Target, a DUF559 domain-containing protein from Alphaproteobacteria: MSLRDKLTDAERILWSRLKGRQLGGWQFRTQHPISPYIVDFAVVKLKLAIELDGATHSTAEERANDERRRTSLEGHGWSVLRFWNAEVYNNLEGVLASIEARLPPRA

Starting antibody Fv, with heavy (HC) and light (LC) chains each numbered sequentially: VH: EVQLVQSGAEVKKPGESLRISCKGSGYDVTLYAITWVRQMPGKGLEWMGRIYPINSNANYSPSFQGHVTISADKSISTAYLQWSSLKASDTAMYYCARSGPIYPSGFAYWGQGTLVTVSS VL: DIQMTQSPSSLSASVGDRVTITCRASQSISRYLNWYQQKPGKAPKLLIYAASRLESGVPSRFSGSGSGTDFTLTISSLQPEDFATYYCQQSDNYTPRTFGQGTKVEIK

This is the structural model for those sequences.
């Protein structure tokens, strides 16, 4: 069973635009481990992580957990971009623009 | 190869309903939006709206909001444009279009067009 | 909404001429600008995307330039098959994705 069989629909859509060096010539990975977390997408050479979220995190506990995750990833030197699944469904071009803005030109 | 095939020309009277279609092939329809574009006789291109078939989420130009409905049936790779009550001013060529795969993309794929004529 | 204004609305030129068409956006759209060619009775055809990227299969005599609000489509040596109407279109994150009004190119 391939890793793609476990992706959400939003992840499948975004991956279809990132795979194969399609965005800026950069290599993206799916489900990349950055202990103790696994991020949805990563550009390892840039330490850029991208995360998709299917739910609004409205409780204080949920927001605290989100902050701990962000702090841990940033503490390992990673930049983190986070998008709602709805943004992928409703404004994929905006999501791609935000990611591309973090990608330096390739030589 | 990516293809978009539209339903045939229509001749209608004001007040009638109509649904025209755009069937995609050669790609996974759930991964791309389908856009509708109007061209009135002798006039330019107008972006009407788009739909993401994965969840049937549609976005409309303000000029078309409330006048047309954009829908999709992903099981048959088809998007629709429909009117509940046509006006003579709806007489136009209607195109469906899909983006190219490489961001930032333009509309690389177009249907052949569906001519809709609304006359009393 | 972002208004796209093309200039000129029409022009006549001879085979071999250099033709320049401009497109101005009412606000900055970065490089998110596309150019299309449309011949009578046919669907539009994408020529240029991202302001300057040539679509596959489009002859190299077509080129695009610009960023922000001012954009140019250039045909370096006009050919008989270039008789058509040309449209710019903004494709920034905004909806709707507005087209210019078109520029008709006539071969004299």
């Amino acid at each position: 069973m391939s890793l793609r069989d476990k992706l959400t629909d939003a992840e499948r859509i975004l991956w279809s635009r990132l795979k194969g060096r399609q965005l800026g010539g950069w290599q993206f990975r799916t489900q990349h481990p950055i202990s103790p977390y696994i991020v949805d997408f990563a550009v390892v050479k840039l330490k850029l992580a991208i995360e998709l979220d299917g739910a609004t995190h409205s409780t204080a506990e949920e927001r605290a957990n989100d902050e701990r995750r962000r702090t841990s990833l940033e503490g390992h030197g990673w930049s983190v971009l986070r998008f709602w699944n709805a943004e992928v469904y409703n404004n994929l071009e905006g999501v791609l623009a935000s990611i591309e803005a973090r990608l330096p030109p390739r030589a | 190869e990516v293809q978009l095939v539209q339903s045939g020309a229509e001749v209608k009277k004001p007040g009638e309903s109509l649904r025209i279609s755009c069937k995609g092939s050669g790609y996974d329809v759930t991964l791309y939006a389908i856009t509708w574009v109007r061209q009135m006789p002798g006039k330019g291109l107008e972006w009407m709206g788009r739909i993401y078939p994965i969840n049937s989420n549609a976005n409309y130009s303000p000029s078309f909001q409330g006048h047309v409905t954009i829908s999709a049936d992903k099981s048959i790779s088809t998007a629709y444009l429909q009117w509940s009550s046509l006006k003579a001013s709806d007489t136009a060529m209607y195109y469906c279009a899909r983006s190219g795969p490489i961001y930032p993309s333009g509309f690389a794929y177009w249907g052949q067009g569906t001519l809709v004529t609304v006359s009393s | 909404d972002i208004q796209m204004t093309q200039s000129p609305s029409s022009l006549s030129a001879s085979v071999g001429d250099r033709v320049t068409i401009t497109c101005r956006a009412s606000q900055s759209i970065s490089r998110y600008l596309n150019w299309y060619q449309q011949k009578p009775g046919k669907a539009p055809k994408l020529l240029i995307y991202a302001a300057s990227r040539l679509e596959s299969g489009v002859p190299s005599r077509f080129s695009g330039s610009g960023s922000g609000t001012d954009f140019t489509l250039t045909i370096s040596s006009l050919q008989p098959e270039d008789f058509a109407t040309y449209y710019c279109q903004q494709s920034d994150n905004y909806t709707p994705r507005t087209f210019g009004q078109g520029t008709k190119v006539e071969i004299k």

All structures and binding outcomes were computed predictions, not measurements.

## Variant 1

With HC Y32E + HC N55W, the antibody was predicted to bind less readily. In the starting parent, HC Tyr32 (CDR-H1) lay against target Arg17 and HC Asn55 (CDR-H2) against target Tyr89. The variant could not be placed reliably, so neither the lost ring nor the added bulk could be singled out.

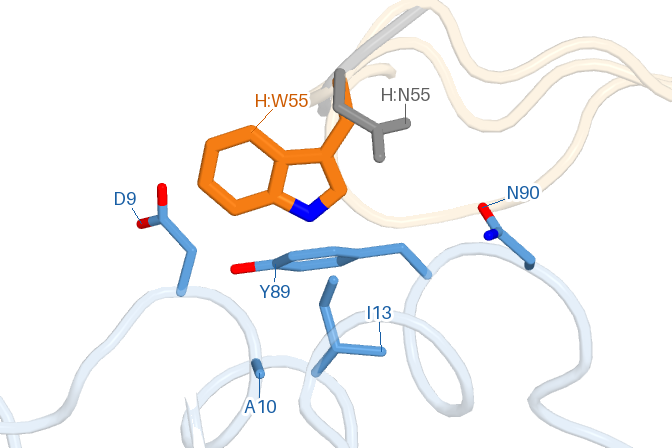
HC N55W overlaid on the parent's pose, with the old side chain gray, the new one orange and target residues, including Tyr89 and Asn90, blue. Here and below, any dashes link polar atoms that lie close in one sampled model; the text follows the consensus of the predictions, so the two can differ.

## Variant 2

HC Y32W was expected to raise affinity and was carried forward. Tryptophan kept the contact with target Arg17, and its larger ring probably offered more surface to the guanidinium group. Elsewhere, HC Tyr103 gained a backbone-to-backbone hydrogen bond with target Gln22.

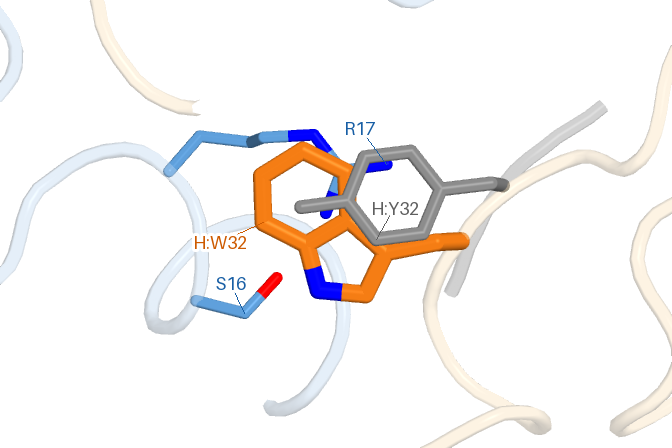
HC Y32W beside target Ser16 and Arg17.

## Variant 3

The HC T30S + HC I54P variant's predicted affinity decreased. Both threonine and serine at HC 30 only grazed target Arg12. In CDR-H2, HC Ile54 had rested against target Asp9 and Ile13, whereas proline made no stable contact. This lost packing was the likelier cause, although neither substitution was tested alone.

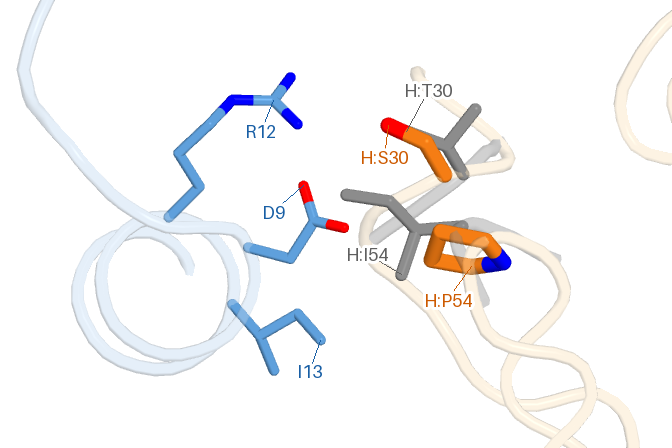
HC T30S + HC I54P with target Asp9, Arg12 and Ile13.

## Variant 4

Where HC L31F + HC Y103Q was introduced, modelled affinity fell sharply, and no dependable pose emerged. HC Leu31 had contacted target Arg12, Ile13 and Ser16. HC Tyr103 (CDR-H3) had nestled among target Leu23, Leu96, Ala97 and Glu100, hydrogen-bonding to the backbones of Gln22, Glu93 and Ala97. Glutamine may have filled that largely nonpolar site poorly, or phenylalanine may have crowded the helix.

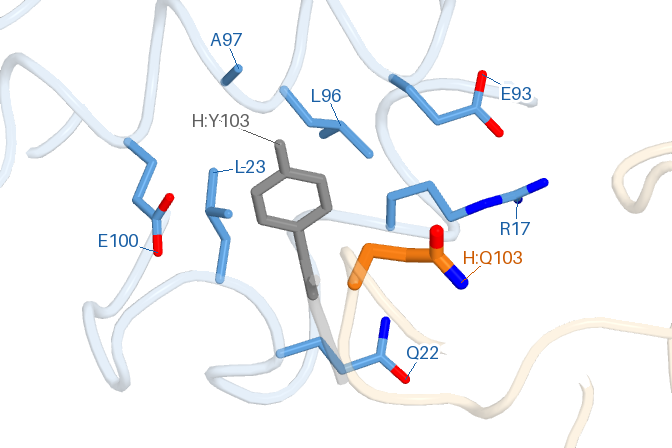
HC Y103Q overlaid on the parent's pose, with target Leu23, Leu96, Ala97 and Glu100.

## Variant 5

Predicted binding under HC L31V + LC Y32F improved, and this variant became the parent. Valine preserved leucine's packing against target Arg12, Ile13 and Ser16 and the backbone hydrogen bond to Arg17. In CDR-L1, phenylalanine gave up tyrosine's marginal contacts with target Ala97 and Glu100. A smaller side chain apparently sufficed at HC 31, but the contacts did not explain the gain.

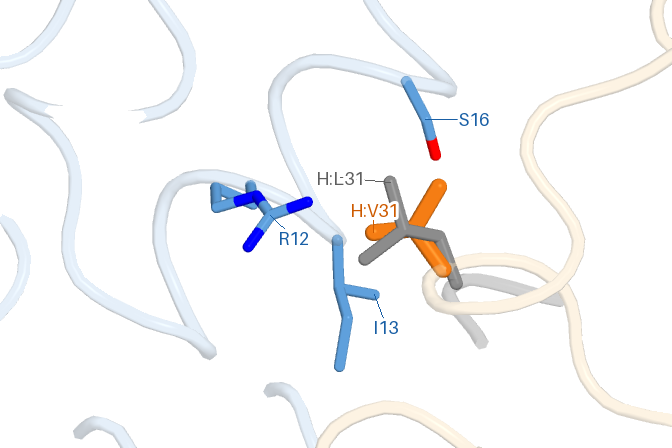
HC L31V with target Arg12, Ile13 and Ser16.

## Variant 6

Introduced into the parent, HC Y52S produced a large loss in predicted binding. The CDR-H2 tyrosine had leaned on target Ile13 and Tyr89, while serine scarcely reached Tyr89. The pose shifted, HC Arg50 lost its hydrogen bond to the target Tyr89 backbone, and HC Ile54 and HC Asn57 lost their packing against target Arg12 and Tyr89, respectively. Serine was probably too short to support this region.

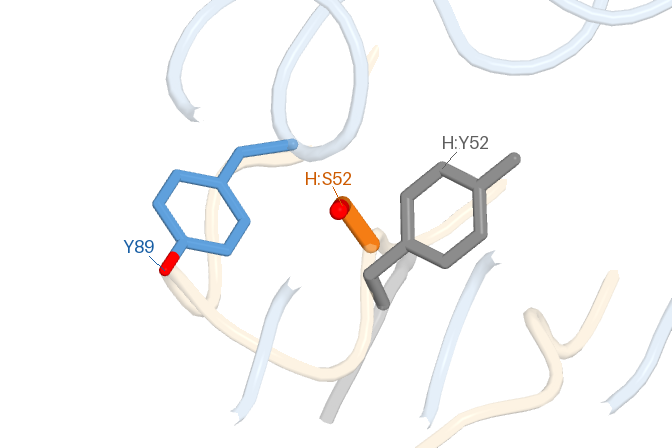
HC Y52S near target Tyr89, with the parent overlaid on the variant's pose.

## Variant 7

With HC Y52R, the antibody was predicted to bind more readily, and the substitution was kept. Arginine retained the contact with target Ile13 and exchanged packing against Tyr89 for a hydrogen bond to its backbone. Unlike serine, it offered a long aliphatic stem as well as a polar tip, which plausibly suited the site. In CDR-H3, HC Pro101 gained packing against target Gln22, and HC Ser105 a hydrogen bond to target Arg17.

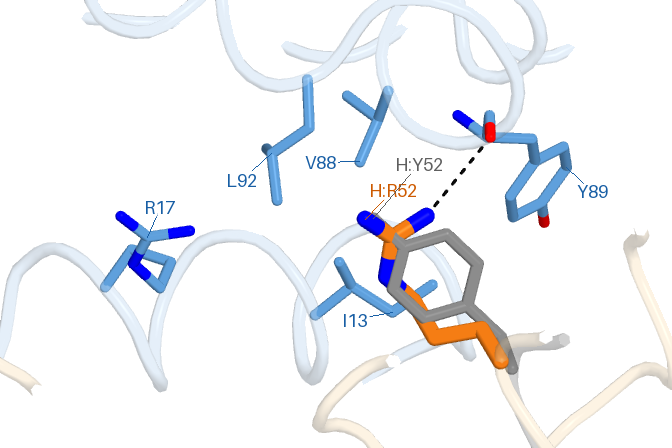
HC Y52R with target Ile13, Val88, Tyr89 and Leu92.

## Variant 8

LC R31N was expected to lower affinity substantially. The CDR-L1 arginine had formed a salt bridge with target Glu100, which the shorter, neutral asparagine could not reproduce. The variant had no reliable pose, suggesting that this charge pair helped anchor the antibody.

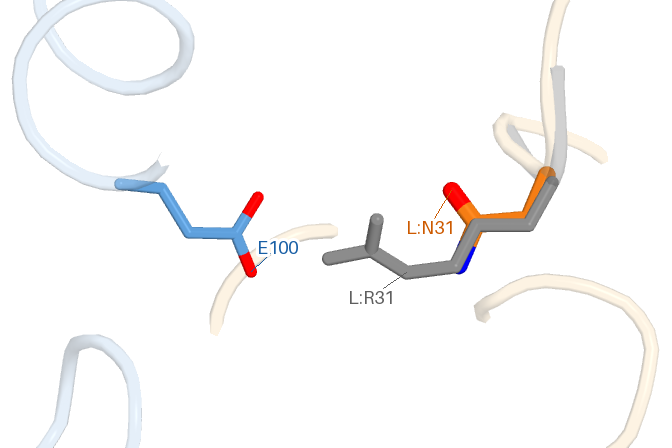
HC and LC overlaid on the parent's pose, showing LC R31N near target Glu100.

## Variant 9

The HC N57T variant's computed affinity decreased. Threonine still lay against target Tyr89 but lacked the hydrogen bond that the CDR-H2 asparagine had made to Asn90. Its hydroxyl, closer to the backbone than the amide, probably could not span the gap.

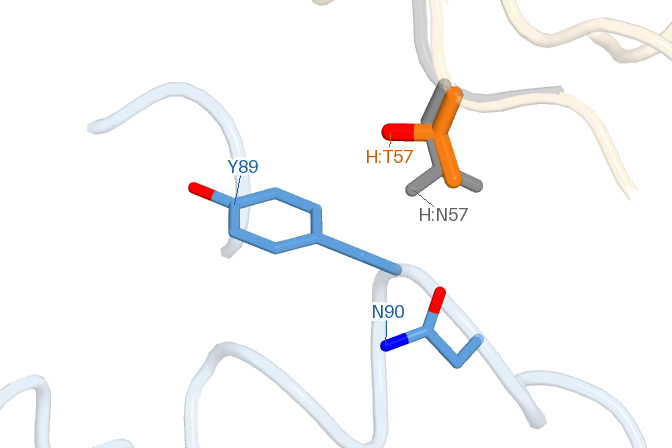
HC N57T with target Tyr89 and Asn90.

## Variant 10

Where HC T30V + LC F32Y was introduced, predicted affinity climbed, and both substitutions were carried forward. Valine replaced threonine's hydrogen bond to target Arg12 with a glancing contact, and the restored LC Tyr32 brushed target Ala97. HC Tyr103 also lost its hydrogen bond to the Ala97 backbone. These changes did not account for the improvement.

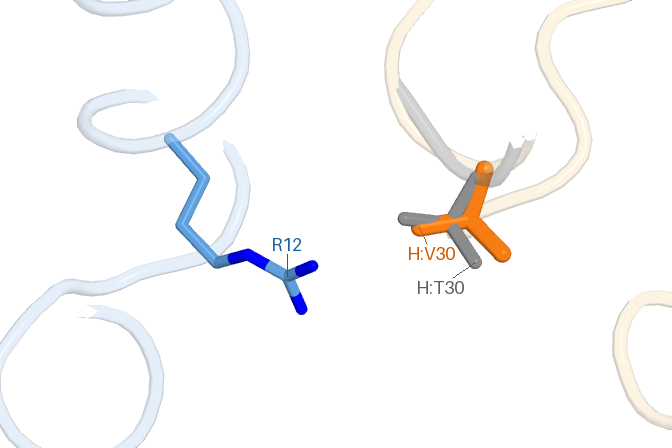
HC T30V beside target Arg12.

## Variant 11

Modelled binding under HC R50I was severely impaired. The CDR-H2 arginine had only skimmed target Tyr89 in the parent, and isoleucine made no lasting contact. HC Asn57 traded its packing against Tyr89 for a hydrogen bond to that residue's backbone, and HC Tyr103 regained its bond to target Ala97. These modest changes left the size of the loss unexplained. Charge may have mattered, since HC Arg50 had paired with target Glu93 in the starting design.

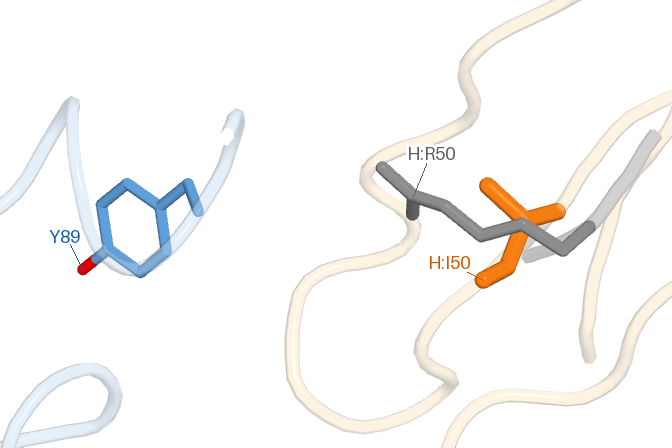
HC R50I near target Tyr89.

## Variant 12

Introduced into the parent, HC R52N + LC R97W produced a large loss in computed binding, and the pose moved. Asparagine hydrogen-bonded to the target Tyr89 backbone but lost arginine's packing against Ile13. In CDR-L3, tryptophan lay against target Glu93 in place of a salt bridge. The shorter side chain, the lost charges or the added bulk could each have contributed.

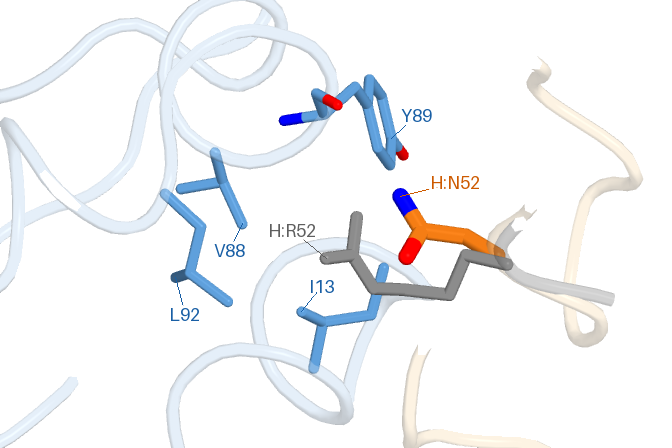
HC R52N with target Ile13, Val88, Tyr89 and Leu92.

## Variant 13

With HC I54K, the antibody was predicted to bind far less readily. Isoleucine had fitted against target Asp9, Arg12 and Ile13, and the lysine variant could not be positioned with confidence. Although Asp9 offered an opposite charge, the site appeared to prefer a branched hydrophobic residue, consistent with the earlier proline result.

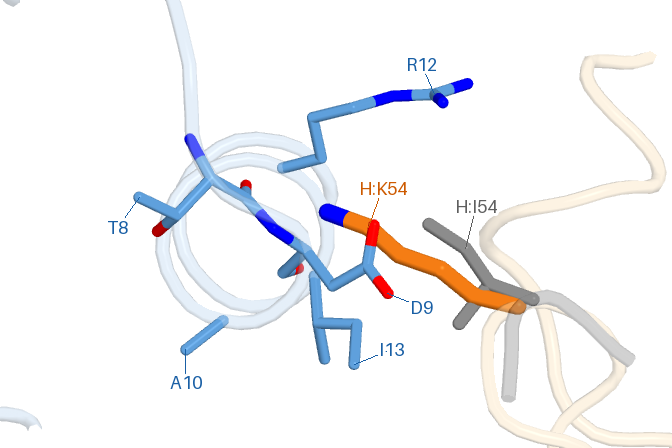
HC I54K overlaid on the parent's pose, with target Asp9, Arg12 and Ile13.

## Variant 14

HC P104D was expected to lower affinity greatly and yielded no well-defined pose. Proline had made only slight contact with target Glu100. Aspartate may have been repelled by that carboxylate, or removing proline may have loosened CDR-H3 next to HC Tyr103.

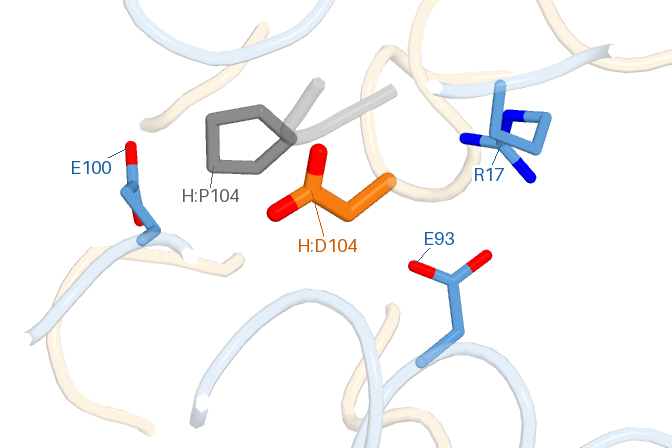
HC P104D overlaid on the parent's pose, with target Arg17, Glu93 and Glu100.

## Variant 15

The HC Y103W + LC Y94F variant's predicted affinity was roughly maintained, and the parent was retained. Tryptophan kept the backbone bond with target Gln22 and the packing against Leu23, Leu96, Ala97 and Glu100, but lost the hydrogen bond to the Glu93 backbone. LC Phe94 dropped a faint contact with target Asn91. At HC 103, an aromatic ring seemed more important than the hydroxyl.

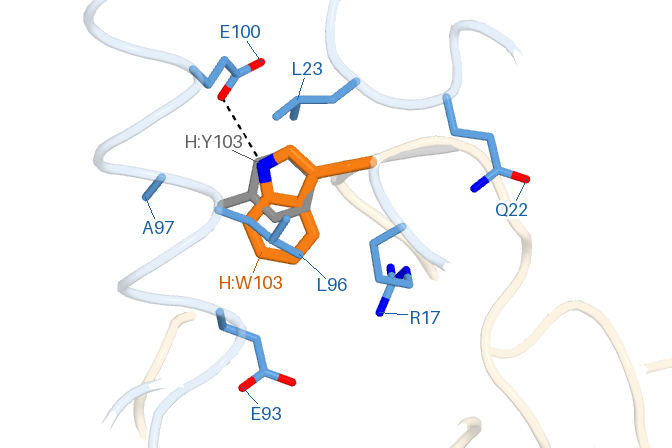
HC Y103W with target Gln22, Leu23, Glu93, Leu96, Ala97 and Glu100.

## Variant 16

Where LC R97I was made, modelled affinity was essentially preserved, and the parent stayed unchanged. Isoleucine lost the salt bridge to target Glu93 and formed no consistent contact in its place. That bridge thus appeared dispensable, and its loss alone was unlikely to explain variant 12.

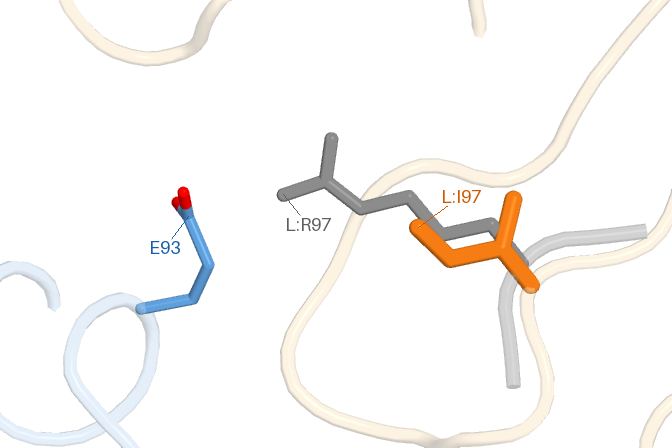
LC R97I near target Glu93.

## Final design

The best design was variant 10: VH: EVQLVQSGAEVKKPGESLRISCKGSGYDVVVWAITWVRQMPGKGLEWMGRIRPINSNANYSPSFQGHVTISADKSISTAYLQWSSLKASDTAMYYCARSGPIYPSGFAYWGQGTLVTVSS VL: DIQMTQSPSSLSASVGDRVTITCRASQSISRYLNWYQQKPGKAPKLLIYAASRLESGVPSRFSGSGSGTDFTLTISSLQPEDFATYYCQQSDNYTPRTFGQGTKVEIK

It differed from the start by HC T30V + HC L31V + HC Y32W + HC Y52R and was predicted to bind far better, with a confidently modelled interface.

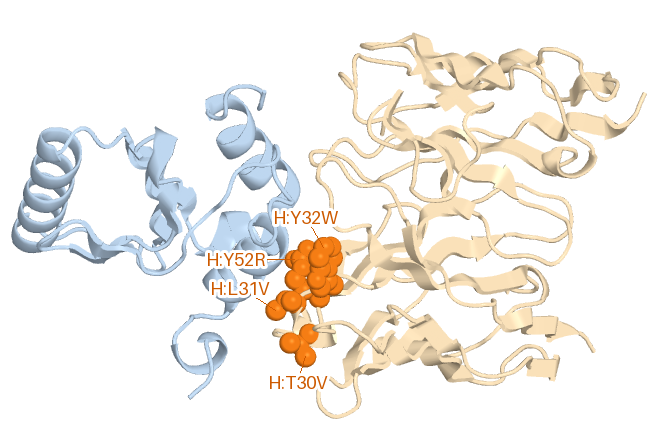
The final complex, with the target pale blue, the antibody pale orange and side chains that differ from the start as orange spheres.

The predictions favored aliphatic residues at HC 31 and HC 54 against the target helix bearing Arg12 and Ile13, tryptophan at HC 32 against target Arg17, and an aromatic ring at HC 103 beside target Leu23 and Leu96. They also favored a long side chain, preferably arginine, at HC 52 to reach target Ile13, asparagine at HC 57 for target Asn90, and arginine at LC 31 for target Glu100. HC Arg50 and HC Pro104 were best kept despite their sparse contacts, whereas LC 97 tolerated losing its charge. The predictions argued against short residues at HC 52, lysine and probably proline at HC 54, and aspartate at HC 104.